# A minibinder for a Stenotrophomonas M35 metallo-endopeptidase

The target is an M35 family metallo-endopeptidase from Stenotrophomonas, possibly a single domain of it.

Target sequence: MTFNETARYRSWFGEHGDPNIANPINDRIRKTISGVATRFALLKPPSCDCPEEMVADTIAWISTAVPYVVNYCPGFFDLPVGPHVPSGSRAATIYHEVTHFADAHALATTDLDEQFPSPEDARYVARTARDLASEHAYGYEYFADNHGNEN

Starting binder sequence: VLSYLKNAKERKKEFAEALKKNIKELEKEDPELAKEVKKLADKALKAKNRKEAAKIALKIMEKAENDIDAAARLIPSLFLAIYQLPENDEEF

Here is the predicted structure of the unmutated complex.
Amino acid sequence: MTFNETARYRSWFGEHGDPNIANPINDRIRKTISGVATRFALLKPPSCDCPEEMVADTIAWISTAVPYVVNYCPGFFDLPVGPHVPSGSRAATIYHEVTHFADAHALATTDLDEQFPSPEDARYVARTARDLASEHAYGYEYFADNHGNEN
Amino acid sequence: VLSYLKNAKERKKEFAEALKKNIKELEKEDPELAKEVKKLADKALKAKNRKEAAKIALKIMEKAENDIDAAARLIPSLFLAIYQLPENDEEF
Repeated sequence: MTFNETARYRSWFGEHGDPNIANPINDRIRKTISGVATRFALLKPPSCDCPEEMVADTIAWISTAVPYVVNYCPGFFDLPVGPHVPSGSRAATIYHEVTHFADAHALATTDLDEQFPSPEDARYVARTARDLASEHAYGYEYFADNHGNEN
Repeated sequence: VLSYLKNAKERKKEFAEALKKNIKELEKEDPELAKEVKKLADKALKAKNRKEAAKIALKIMEKAENDIDAAARLIPSLFLAIYQLPENDEEF
């Protein structure tokens, strides 16, 4: 199986060396991206459970205690379907949340304590802390929503 | 927004339109892959349930496996095109 590192891939996930040499971080990223169909097949019906304290700041969320359920907050329904450049999309948000679920092929992502949520922040993580980029749900979200390639 | 939340047919239509846009963008870069993906996407949109649609989504991702940019362009609309919003959207 070949893995094709593009300029866009490197923008969101960083430079990980010679693509012809086996690299566990590139393998993790590839498995996280390509494993979505398996996780998607395991998804349960989504929920509209949104705690009152989350309504203003949260679009969607998950809990590892209730696997494969994505919870929508009211702001999710104001998003465009996608792809979307400045404000996010429903599809990319769902993908973001699904990357948080571990499975046999890939470890769960994190939000890095919400310290780096913007596209510019995700690219900064990729440039300066590329090992963390492999765990960063926002990086996967923006890579999937095609942010930045249109600049 | 309110009519969108009340109408499952309108939600499905929007998902299908988003997927068509993403396939057209793929056509610009890989027209042979886009043709194959379009056939499978049409099947996924006609699937009886989420489980059958997910099987077709797996086939789409397998065909894009060696082109991570193509896979990434398909993922957002693919999720929405084969899964509908929950029946209880009106409870928000």

All structures and effects described here are predictions from a structural model and have not been verified by experiment.

## Helix 4 and the loop before it

The first variant makes E65F in the binder loop before helix 4. Each variant is compared with its parent, the best design so far. Here that is the starting binder, which the model cannot dock reliably, so E65 has no known contacts. When introduced into this binder, E65F has essentially no effect on predicted binding. The variant is no easier to place, which suggests that swapping a charge for an aromatic ring here supplies no anchor. E65 stays.

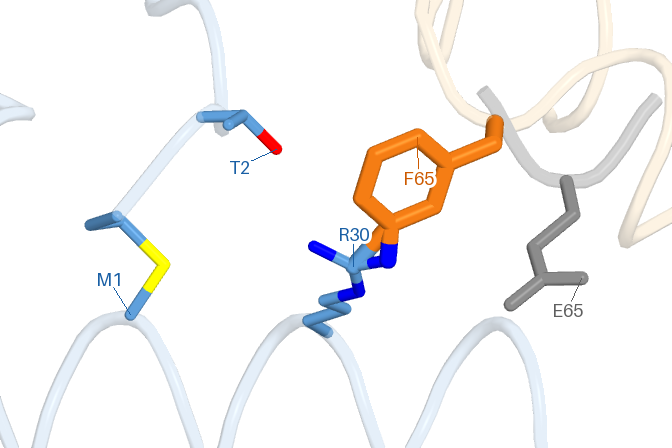
E65F with target M1, T2 and R30, showing the old side chain in gray, the new one in orange and target residues in blue. Here and below, any dashes link polar atoms that lie close in one sampled model; the text goes by what most predictions agree on, which may be fewer bonds.

Y83W enlarges an aromatic residue in binder helix 4, whose partners in the parent are likewise unknown. In our computational screen, the change is predicted to leave binding about the same. The model does place this variant, with W83 against target L43 and P46. These nonpolar neighbors suit an indole ring, but the contacts bring no clear advantage, and Y83 is kept.

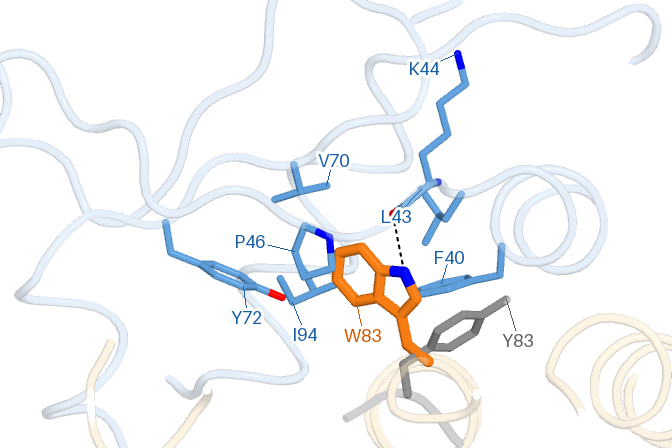
Y83W with target residues including L43, P46 and I94.

P76A replaces a proline within binder helix 4, again with no parent contacts to go on. Carrying P76A, the binder is expected to bind much like the parent. A76 only grazes target Y95 and A144. Alanine generally favors a helix more than proline does, but its methyl group may offer the target too little for that to matter. The proline remains.

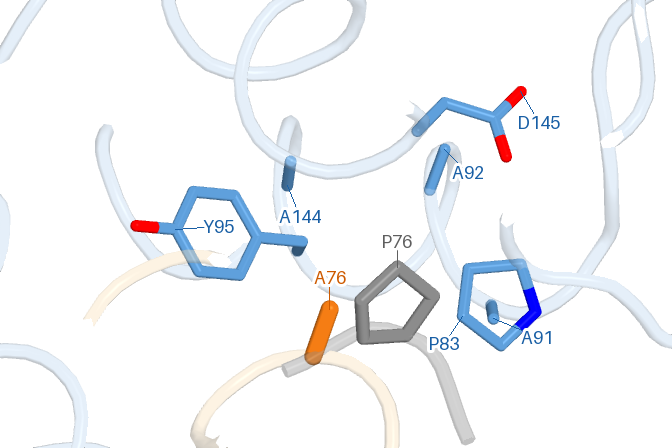
P76A with target residues including A91, Y95 and A144.

F79H puts a polar ring in place of a phenylalanine in binder helix 4, whose surroundings are still undefined. Upon this change, the complex is predicted to form less readily. The variant has no dependable placement either, so contacts cannot explain the decline. One possibility is that this position needs to be hydrophobic, since histidine is costly to bury without a hydrogen-bond partner. The change is dropped.

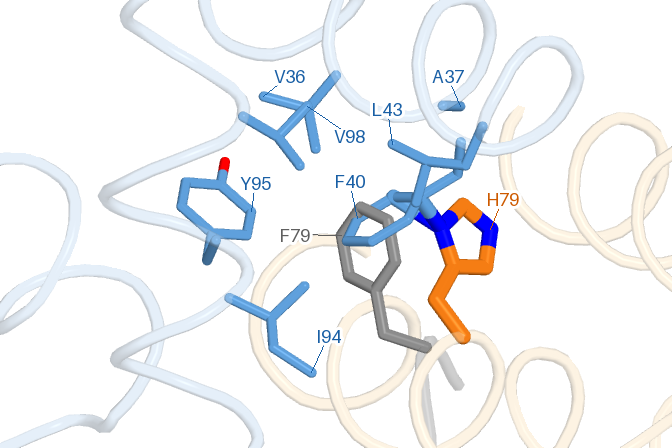
F79H with target residues including F40, I94, Y95 and V98.

## Helix 1 and the far end of helix 4

A18E adds a longer, acidic side chain to binder helix 1, where the alanine has no established partner. In this binder, it makes little difference to predicted binding. The variant settles with E18 against target V81 and G82. Neither residue offers a positive charge to pair with the carboxylate, which may be why little is gained. A18 is retained.

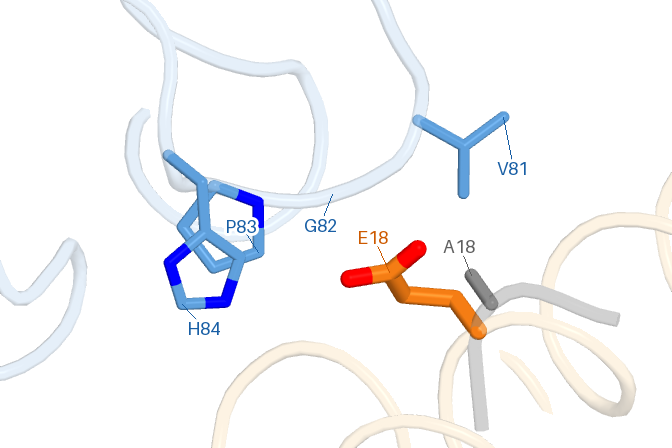
A18E beside target V81, G82, P83 and H84.

The next variant combines Y83E in binder helix 4 with P86A in the following loop. Neither original residue can be placed on the target with confidence. The screen predicts that the pair weakens binding, and the variant's position is uncertain too. Since tryptophan is tolerated at 83 and finds nonpolar neighbors, a charge there is a plausible liability. Losing the proline could also loosen the loop, and the two effects cannot be separated. Both changes are discarded.

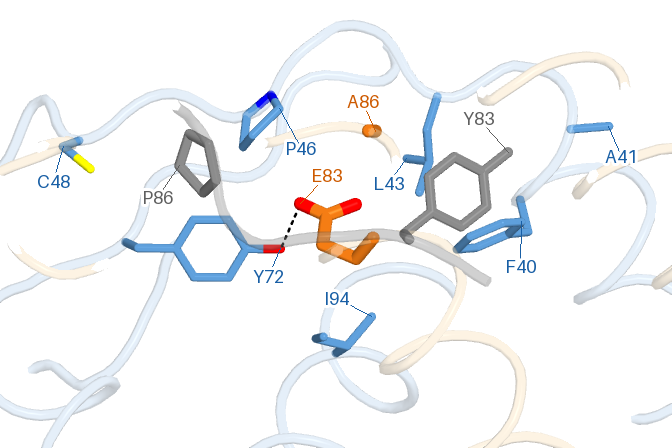
Y83E and P86A with target residues including F40, L43, P46 and I94.

F15Y adds a hydroxyl to a ring in binder helix 1 that has no assignable contacts in the parent. With F15Y, the binder is predicted to bind better than the parent. It now takes a definite position, with Y15 resting on target V81 and R90 and hydrogen bonding to R90. Tyrosine probably suits this mixed surface because it keeps the ring for packing and adds a polar tip. This variant becomes the parent.

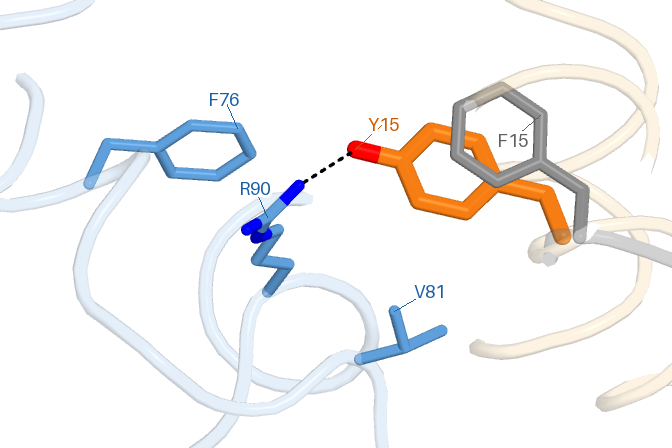
F15Y with target F76, V81 and R90.

## The contact face of helix 4

L80W enlarges a binder leucine that sits against target R90, A91 and I94. After the change, the modelled complex forms less readily. W80 keeps A91 and I94 and reaches target Y72 and F76, and new contacts appear elsewhere, including binder V1 with target C48 and F77. However, binder Y15 loses its hydrogen bond to target R90, binder P76 leaves target Y95, and binder Y83 leaves target V70. The indole seems too bulky to fit without disturbing its neighbors, so L80 stays.

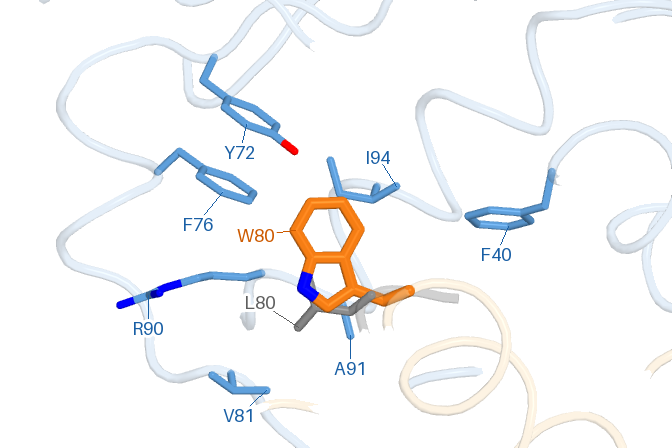
L80W with target residues including Y72, F76, R90, A91 and I94.

A72R replaces a small binder residue nestled against target I33, F143 and A144. Introducing it impairs predicted binding. R72 still touches F143 and A144, but it loses I33 and brings its positive charge close to target R8. Binder D69 also loses its salt bridge to that arginine. Charge repulsion and crowding of a nonpolar spot are the likely causes, and the alanine is kept.

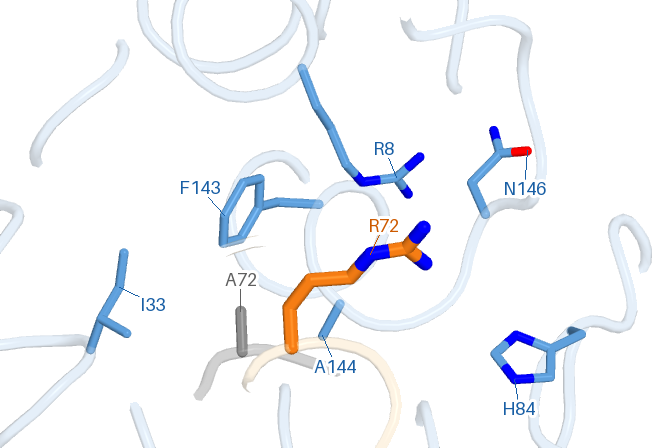
A72R with target residues including R8, I33, F143 and A144.

## The edges of helices 3 and 1

R50N shortens and neutralizes an arginine in binder helix 3 that only brushes target L43, K44 and P45. Our screen predicts binding to be roughly unchanged. N50 makes no lasting contact, while binder F92 picks up target C48. The arginine's light contacts apparently contribute little in this parent, and the change is not carried forward.

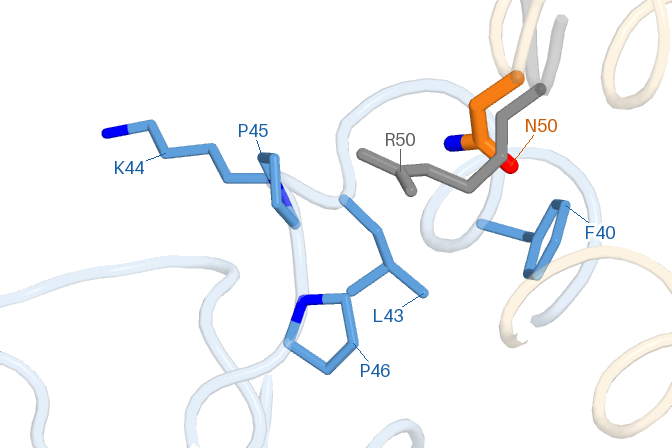
R50N with target residues including L43, K44 and P45.

E29Q removes a negative charge from binder helix 1, at a residue with no persistent target contact. Carrying it, the binder is expected to bind about as well as the parent. Q29 also stays clear of the target, so the charge here probably matters little to the interface. E29 remains.

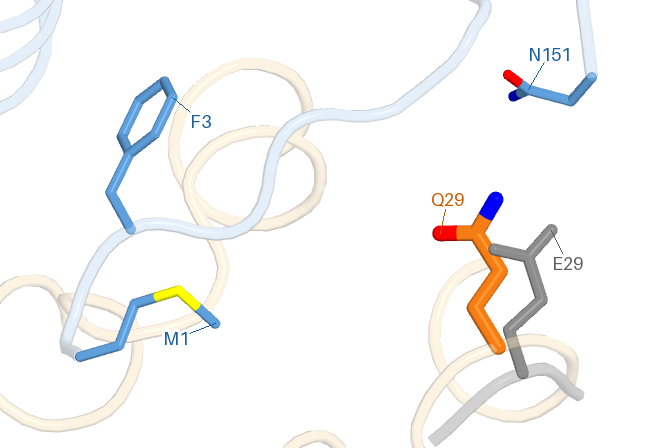
E29Q with target M1, F3 and N151.

## Around target F40 and H84

F79L trades a ring for a branched aliphatic side chain in binder helix 4, where F79 lies against target V36, A37 and F40. Upon F79L, the complex is predicted to form more readily. The binder shifts, and L79 sits among target I33, I94, Y95 and V98. In binder helix 3, R50 gains target F40, A54 moves from target A41 to A37, and L58 gains target I33, which binder I68 and I75 release. Leucine probably fits this hydrophobic patch better than a flat ring, without the polarity of histidine. This variant is the new parent.

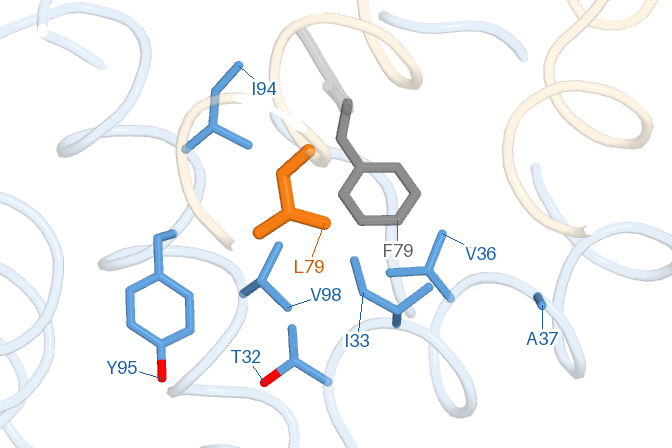
F79L with target residues including I33, I94, Y95 and V98.

N22E and L58K are made together. N22, in binder helix 1, touches target P83, while L58, in binder helix 3, lies on target I33, S34 and A37. Introduced as a pair, they greatly improve predicted binding. E22 contacts target H84 and hydrogen bonds to it, whereas K58 only skims target A37 and F40.

The binder shifts again. Its A57 gains target F40, its M61 moves from target I33 to A37, and its I68 regains I33, while its R50 and A54 release target F40 and A37, respectively. The gain could come from the new hydrogen bond, from lysine favoring a different seating of helix 3, or from both. Neither change is tested alone, and both pass into the parent.

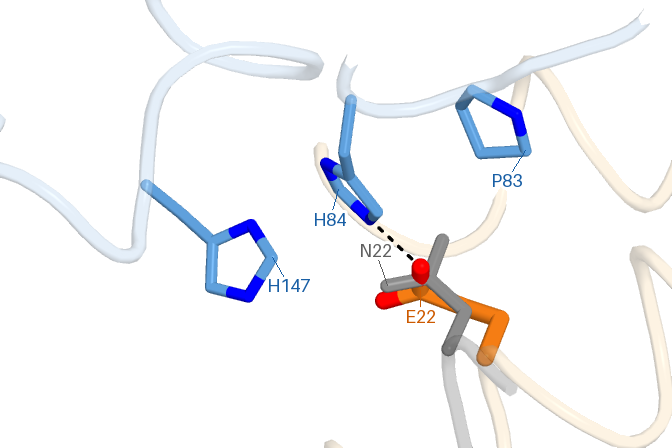
N22E with target P83, H84 and H147.

The next variant pairs M61R in binder helix 3 with L79F, which restores the original ring in helix 4. In the parent, M61 covers target A37 and F40, and L79 meets target F40, I94, Y95 and V98. The screen predicts much weaker binding. R61 touches target S34 and A37 but leaves F40, and F79 meets target F40, L43 and I94 but leaves Y95 and V98. Binder Y83 gains target F40, but binder L78 loses it, and binder A72 and P76 both lose target A144.

A charge beside the hydrophobic patch and a poorer fit at 79 may together unseat helix 4. The earlier preference for leucine supports a role for L79F, though its share here is unknown. Neither change is kept.

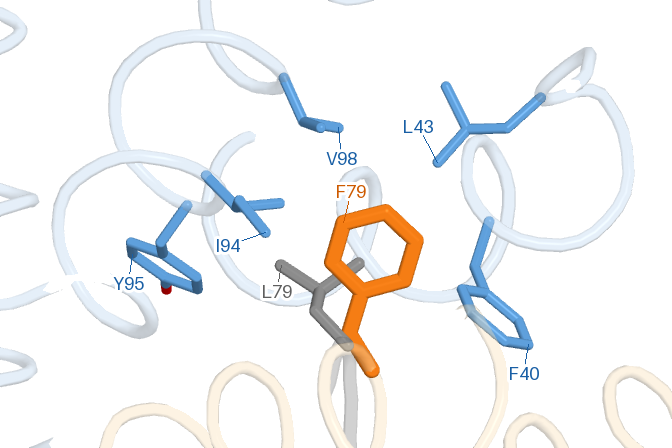
L79F with target F40, L43, I94, Y95 and V98.

A54M lengthens a residue in binder helix 3 that rests on target F40 and A41. With methionine here, the binder is predicted to bind worse than the parent. M54 keeps F40 but loses A41, and farther away binder D69 no longer packs against target T6. The longer side chain may hold the helix off a surface that alanine approaches closely. A54 stays.

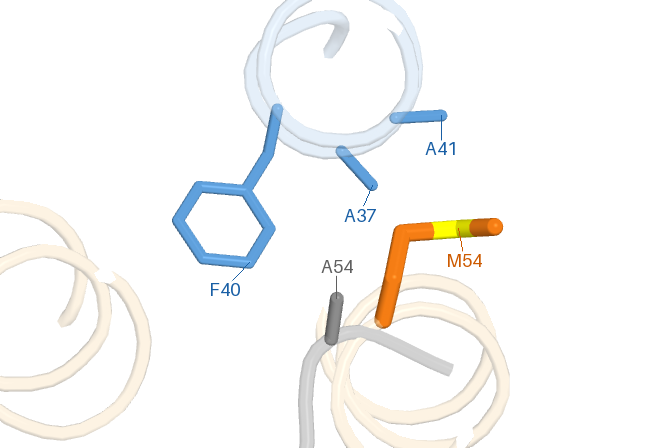
A54M with target A37, F40 and A41.

## What the target wants from a binder

The best design carries F15Y, N22E, L58K and F79L. It is predicted to bind far better than the starting binder, and its interface is modelled with confidence.

Final binder sequence: VLSYLKNAKERKKEYAEALKKEIKELEKEDPELAKEVKKLADKALKAKNRKEAAKIAKKIMEKAENDIDAAARLIPSLLLAIYQLPENDEEF

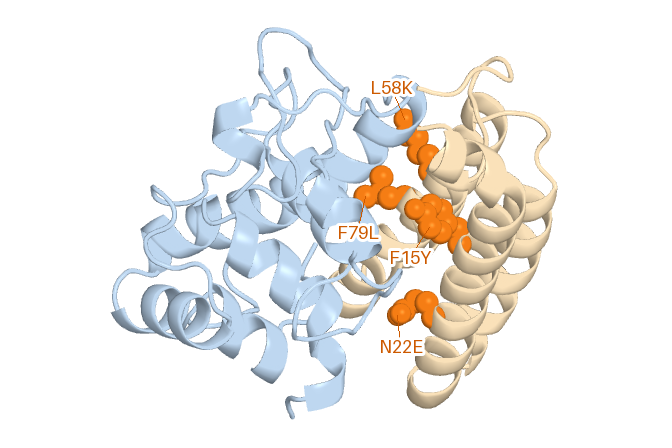
The whole final complex, with the target in pale blue, the binder in pale orange and side chains that differ from the start as orange spheres.

The predictions favor a largely hydrophobic helix 4 at the center of the interface. Binder L79 sits among target F40, I94, Y95 and V98, flanked by binder I75, P76, L78, L80, I82 and Y83. Near the start of that helix, binder I68 and A72 cover target I33 and F143, and binder D69 hydrogen bonds to target T6. Binder helix 3 adds A54, A57 and M61 around target F40. The favored side chains are leucine at binder positions 79 and 80 and alanine at 54 and 72, while 83 tolerates either tyrosine or tryptophan.

On binder helix 1, the predictions favor tyrosine at 15, against target V81, although its hydrogen bond to target R90 is not seen in the final model. Glutamate at 22, which hydrogen bonds to target H84, is favored in combination with lysine at 58 in helix 3.

The predictions disfavor extra bulk at binder positions 54 and 80, histidine or phenylalanine at 79, and arginine at 72, near target R8. Charges at binder positions 61 and 83 also look risky, though each is tested only alongside another change.